Side-chain replacements in a minibinder against a Burkholderia OmpA family protein

The starting design was a 63-residue minibinder that laid four strands against an OmpA family protein from the Burkholderia cepacia complex. All structures and binding effects were predicted by computation, and none was measured.

Target sequence: LRDKSDPATLVFQCGAAPAEAAPAAAPAAAVVEQVNLSGDALFATDHATLAPTARESLDRLLNERKDHTYTQVTVTGFTDSVGSDDYNLALSKRRAESVAAYLKAHGLKADSMTVSGRGKADPVASNATPEGRASNRRVEIRLER

Starting design: SMSLDEVINYLKSRGIKYKIDEYDDGIKVVMAYERIDGKDYLFLYGFDKDNKPLFVVKIPLKQ

The two are predicted to dock like this:
Amino acid sequence: LRDKSDPATLVFQCGAAPAEAAPAAAPAAAVVEQVNLSGDALFATDHATLAPTARESLDRLLNERKDHTYTQVTVTGFTDSVGSDDYNLALSKRRAESVAAYLKAHGLKADSMTVSGRGKADPVASNATPEGRASNRRVEIRLER
Amino acid sequence: SMSLDEVINYLKSRGIKYKIDEYDDGIKVVMAYERIDGKDYLFLYGFDKDNKPLFVVKIPLKQ
Repeated sequence: LRDKSDPATLVFQCGAAPAEAAPAAAPAAAVVEQVNLSGDALFATDHATLAPTARESLDRLLNERKDHTYTQVTVTGFTDSVGSDDYNLALSKRRAESVAAYLKAHGLKADSMTVSGRGKADPVASNATPEGRASNRRVEIRLER
Repeated sequence: SMSLDEVINYLKSRGIKYKIDEYDDGIKVVMAYERIDGKDYLFLYGFDKDNKPLFVVKIPLKQ
């Protein structure tokens, strides 16, 4: 009843092509969002307290992100080139602080926040024109999740 | 946790520099500049429209 055959056991010996190493568990790429807000929309001239109209931009940002929790949020203030370096550093820092306070107060979920002012560093447009200076007066918000 | 008045009295009694933002919905944030163990921080003390505490956040300050 038993028939013993000499089975050729098929052993698949692949010459291992080097697997392109799937990075074993390549870390999931962080989702990084960058939001740039006009300083003129957020603040009156030379002020760091949020203008009443700032809520429109900030609430929109928050509503679009209400279901997310971020590992890191970085708020950075910038000015145009008008005024001293020290004045612009202080103003930009206080502006970033006001934005961070508003975002946290209105439901932004972040494990960590950082705040800085860059003053007139890193212009995104020419400071020689009013339009360029307006573009440079901004708050940048980086959200990582 | 401390009510708005209690936080303000604390900060005043310690000479801690602070400012207060109030928003249209009645939420308030006290921003206090505190030095702890040689490091500077921005503390955010949040309060609802009835001045009840909502949150405390500590943000390290860079130069």

Binder Tyr23, Asp25, Met31, Tyr33, Leu42, Leu44, Phe55 and Val57 lined a target helix from Glu97 to His106. Tyr33 hydrogen-bonded to Glu97, and Asp25 to His106. Binder Ile59 rested on the neighbouring target strand, at Met113 to Val115.

1. D21Y replaced an aspartate in the binder's first strand that had no steady target contact. The design was predicted to diminish binding relative to the start. Tyr21 only grazed target Ser98 and the pose shifted, suggesting that the ring was poorly accommodated.

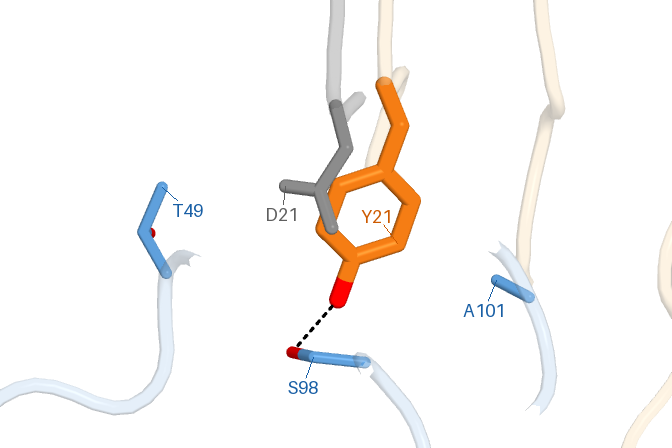
D21Y near target Thr49, Ser98 and Ala101, with the old side chain gray, the new one orange and target residues blue. Only one of the repeated predictions is pictured each time, with dashes for its possible hydrogen bonds; a bond that most other predictions lack is treated as absent in the text.

2. F55V exchanged a fourth-strand ring, which lay against target Lys104 and Ala105, for a small branched side chain. Computed binding went down sharply. No reliable pose emerged, perhaps because valine could not cover the same helix surface.

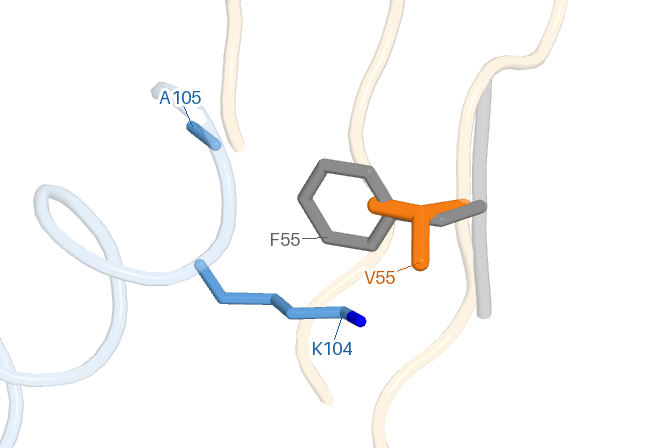
F55V overlaid on the earlier pose, with target Lys104 and Ala105.

3. D21E lengthened the non-contacting aspartate by one carbon and kept its charge. Computed binding went up, making this design the running best. Glu21 merely brushed target Thr49, while binder Leu61 gained packing against target Lys93, so the benefit may have been indirect.

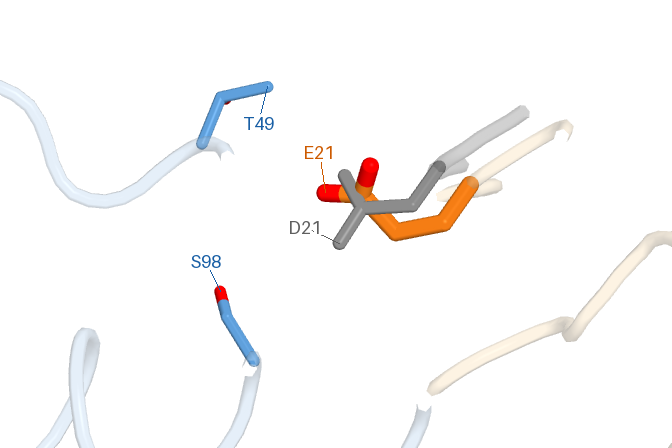
D21E beside target Thr49 and Ser98.

4. Y23F removed the hydroxyl from a first-strand tyrosine that hydrogen-bonded to the backbone of target Tyr102 and packed against Tyr102, Ala105 and His106. The replacement was predicted to diminish binding. Phe23 kept the packing, and both it and binder Val29 gained contact with target Ala101, which apparently did not offset the lost hydrogen bond.

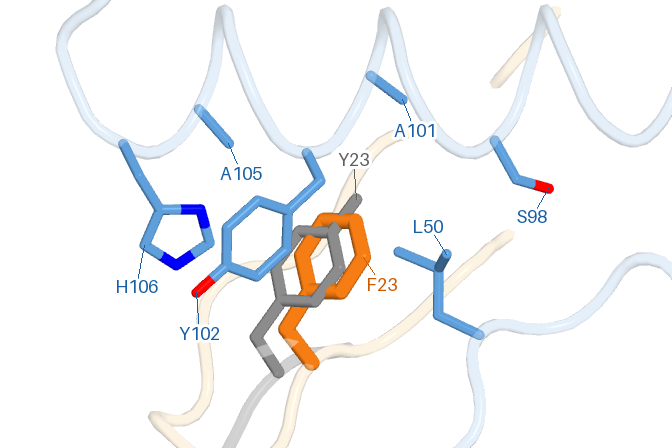
Y23F among target Ala101, Tyr102, Ala105 and His106.

5. D24S replaced a binder loop aspartate that lay against target Arg55 in a salt bridge. Computed binding held about level, and the running best stayed. Ser24 hardly reached Arg55, implying that the bridge contributed little.

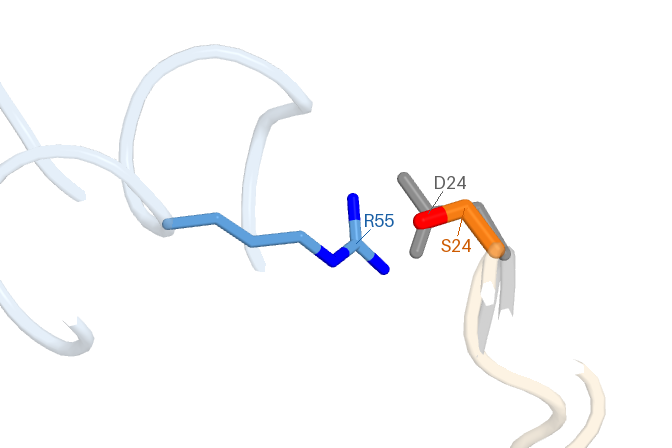
D24S beside target Arg55.

6. D25T altered the next loop residue, which hydrogen-bonded to target His106. Computed binding went down. Thr25 made only faint contact with His106, and binder Tyr23 lost its backbone hydrogen bond, although binder Ile27 gained packing on target Ala105. The aspartate probably helped seat this end of the binder.

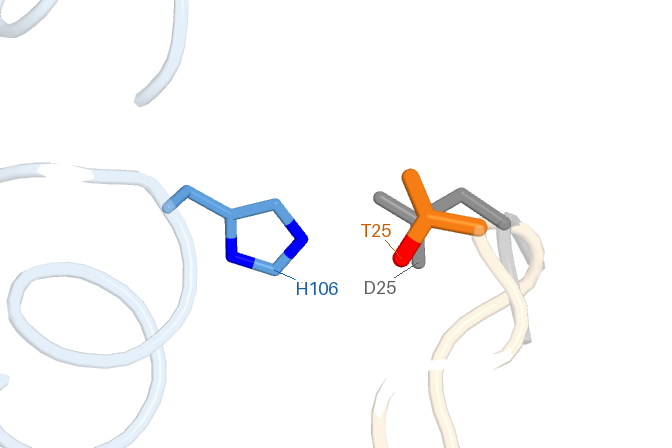
D25T beside target His106.

7. Y23S put a small hydroxyl-bearing residue in place of the tyrosine that contacted target Tyr102, Ala105 and His106. A large drop in binding was predicted. The binder had no dependable placement, plausibly because serine offered neither the ring's surface nor its reach.

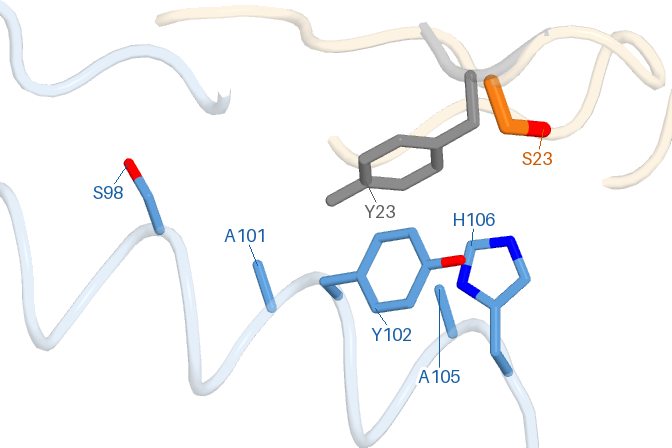
Y23S overlaid on the earlier pose, with target Tyr102, Ala105 and His106.

8. F55D placed a negative charge where the ring met target Lys104 and Ala105. This design was predicted to diminish binding. Asp55 made no lasting contact, even with the lysine, so charge apparently could not substitute for packing. Binder Tyr23 also lost its hydrogen bond and its Ala105 contact, while Ile27 settled against target His106.

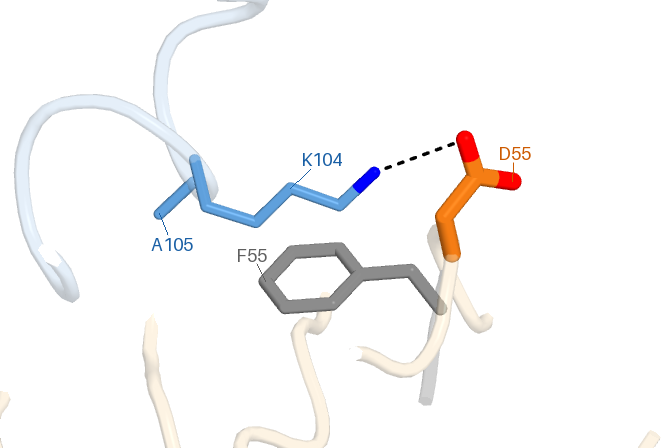
F55D with target Lys104 and Ala105.

9. V29Y enlarged a second-strand valine that lightly touched target Ala101 and Ala105. Computed binding went down steeply, and no convincing pose remained. The helix probably passed too close to leave room for a tyrosine.

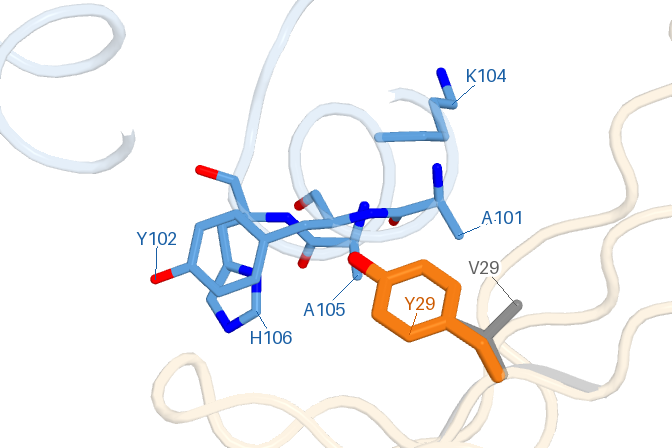
V29Y overlaid on the earlier pose, with target Ala101, Tyr102 and Ala105.

10. K19E reversed the charge of a first-strand lysine at the fringe of target Arg94. The replacement was predicted to diminish binding. Glu19 nevertheless formed a salt bridge with Arg94, so the contacts did not explain the result.

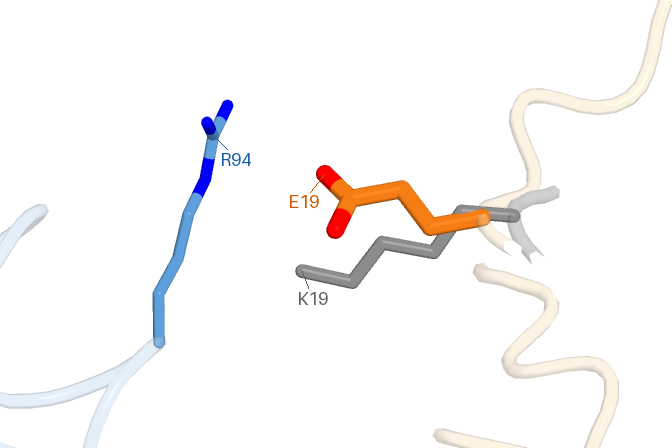
K19E beside target Arg94.

11. F55L substituted a branched aliphatic group for the ring on target Lys104 and Ala105. Computed binding went down by a wide margin. The pose became uncertain, suggesting that hydrophobicity alone was insufficient here.

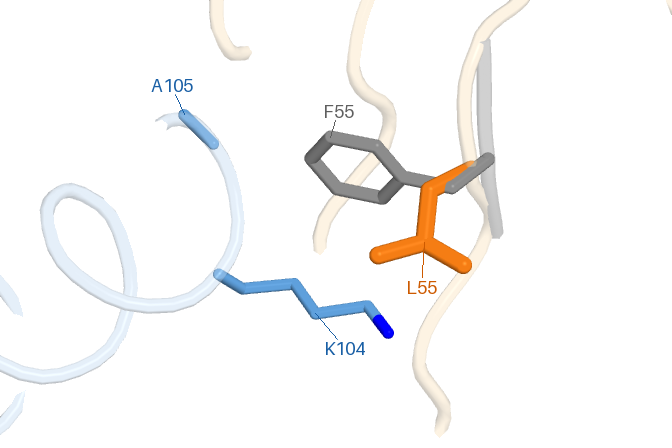
F55L overlaid on the earlier pose, with target Lys104 and Ala105.

12. E21R swapped the glutamate that brushed target Thr49 for a longer, positive residue. Computed binding went down. Arg21 skimmed target Thr49 and Ser98 without a firm interaction, and these weak contacts left the preference for glutamate unexplained.

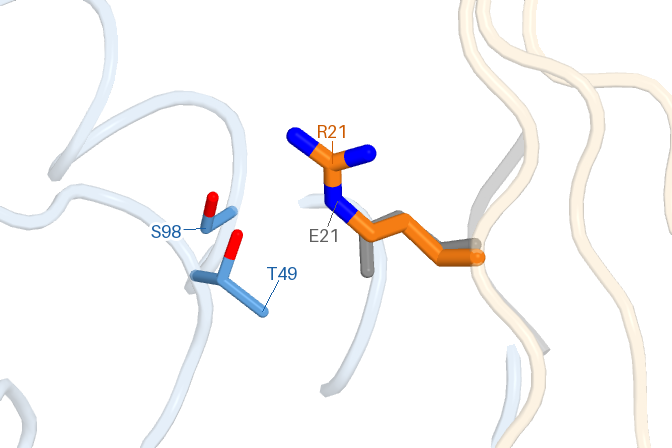
E21R beside target Thr49 and Ser98.

13. F55M set a flexible hydrophobic chain where the ring covered target Lys104 and Ala105. The design was predicted to diminish binding greatly, and it yielded no reliable pose. All four substitutes had fared worse, pointing to a need for the flat, rigid ring, though why aspartate cost least was unclear.

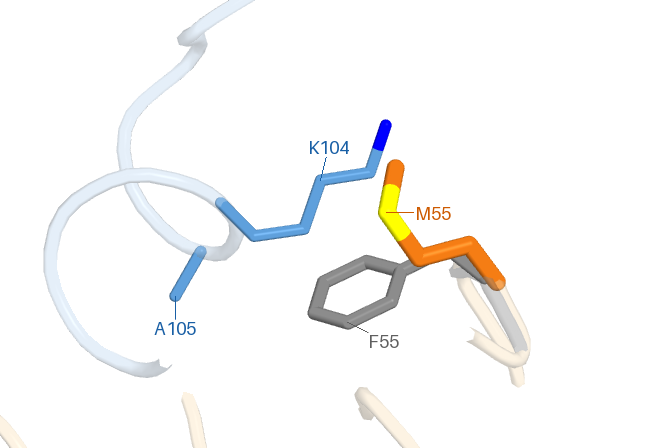
F55M overlaid on the earlier pose, with target Lys104 and Ala105.

14. V57F enlarged a fourth-strand valine that packed only against target Lys104. It was predicted to boost binding strongly, and the design became the running best. Phe57 kept that contact and reached target Asp111, Ser112 and Met113, probably filling space between helix and strand. Binder Leu44 also gained packing on Lys104, while Tyr23 lost contact with Ala105.

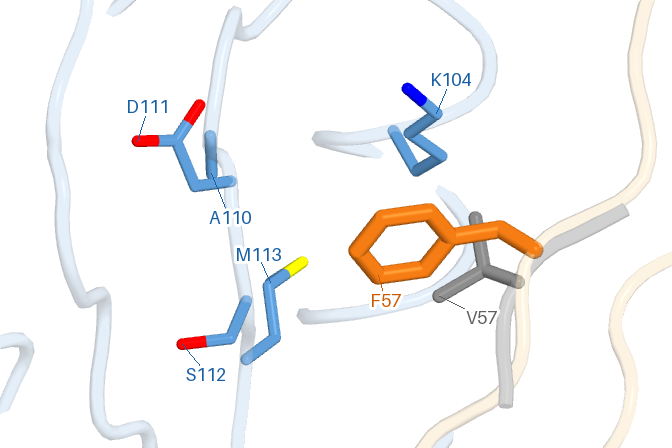
V57F with target Lys104, Asp111, Ser112 and Met113.

15. D24Y introduced a ring at the loop aspartate paired with target Arg55. Predicted binding was essentially unchanged, and the replacement was not kept. Tyr24 lay against Arg55 and hydrogen-bonded to target Asp59. Together with the serine result, this suggested a tolerant position.

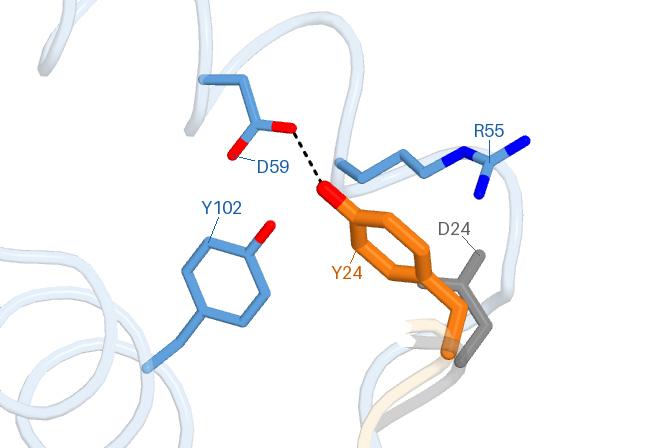
D24Y near target Arg55 and Asp59.

16. Y23L replaced the tyrosine, now packed against target Tyr102 and His106 and still bonded to the Tyr102 backbone. Computed binding went down heavily. No trustworthy pose was found, probably because leucine supplied neither the ring nor the hydroxyl.

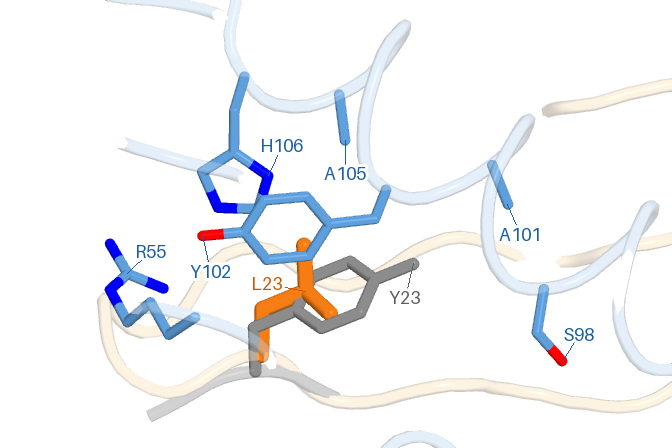
Y23L overlaid on the earlier pose, with target Tyr102 and His106.

17. Y23F, now alongside Phe57, again removed the hydroxyl bonded to the target Tyr102 backbone. It was predicted to diminish binding. Phe23 packed against target Leu50, Ala101, Tyr102 and His106. Binder Lys19 gained a salt bridge to Glu97, Glu21 a hydrogen bond to Ser98, and Val29 packing on Ala101. The single backbone bond seemingly mattered more than these additions.

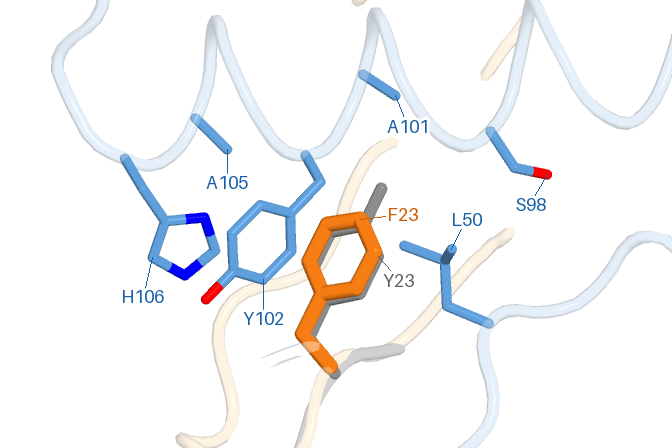
Y23F with the old binder overlaid on the new pose, near target Leu50, Ala101, Tyr102 and His106.

18. P60S replaced a fourth-strand proline in marginal contact with target Met113 and Thr114. Computed binding went up, and the design became the running best. Ser60 packed against Thr114 and formed backbone-to-backbone hydrogen bonds with Met113 and Val115. Binder Leu61 gained packing on Val115, and Lys62 met Thr114 and bonded to the Val115 backbone, while Asp24 lost its salt bridge. Proline lacks an amide hydrogen, so its removal probably let the two strands pair.

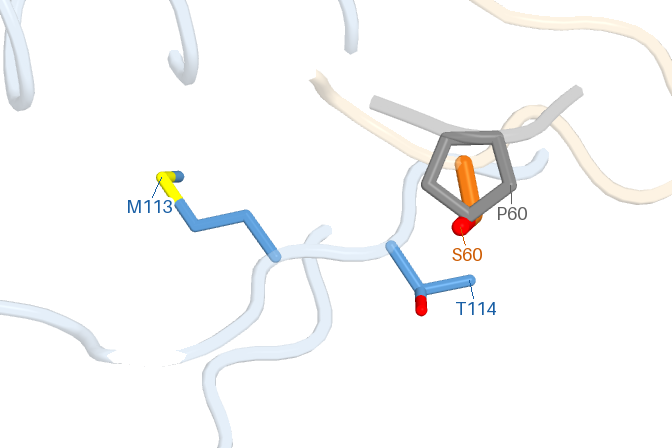
P60S beside target Met113 and Thr114.

The best design overall carried D21E, V57F and P60S. Its interface was confidently modelled, and it was predicted to bind far better than the start.

Final design: SMSLDEVINYLKSRGIKYKIEEYDDGIKVVMAYERIDGKDYLFLYGFDKDNKPLFVFKISLKQ

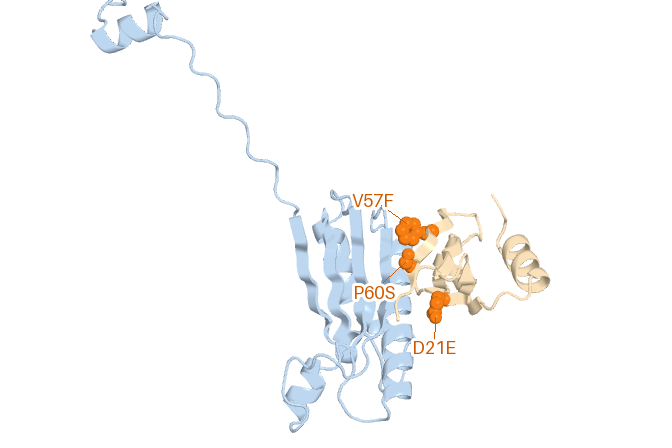
The final complex, with the target pale blue, the binder pale orange and side chains that differ from the start as orange spheres.

Against this target, the predictions favored three aromatic binder residues: Tyr23 with its hydroxyl on the target Tyr102 backbone, Phe55 over Lys104 and Ala105, and Phe57 between Lys104 and Met113. They also favored Asp25, which in the final model engaged both His106 and Arg55, glutamate at position 21, and a free backbone amide at position 60 for strand pairing. Binder Met31, Tyr33, Leu42 and Leu44 covered the target helix, and Ile59 and Leu61 its neighbouring strand, but none of these was varied.

The predictions disfavored non-aromatic residues at binder positions 23 and 55, loss of the Tyr23 hydroxyl, a bulky ring at 29 and proline at 60. Peripheral salt bridges were a poor guide, since removing one at position 24 left computed binding level and adding one at position 19 lowered it.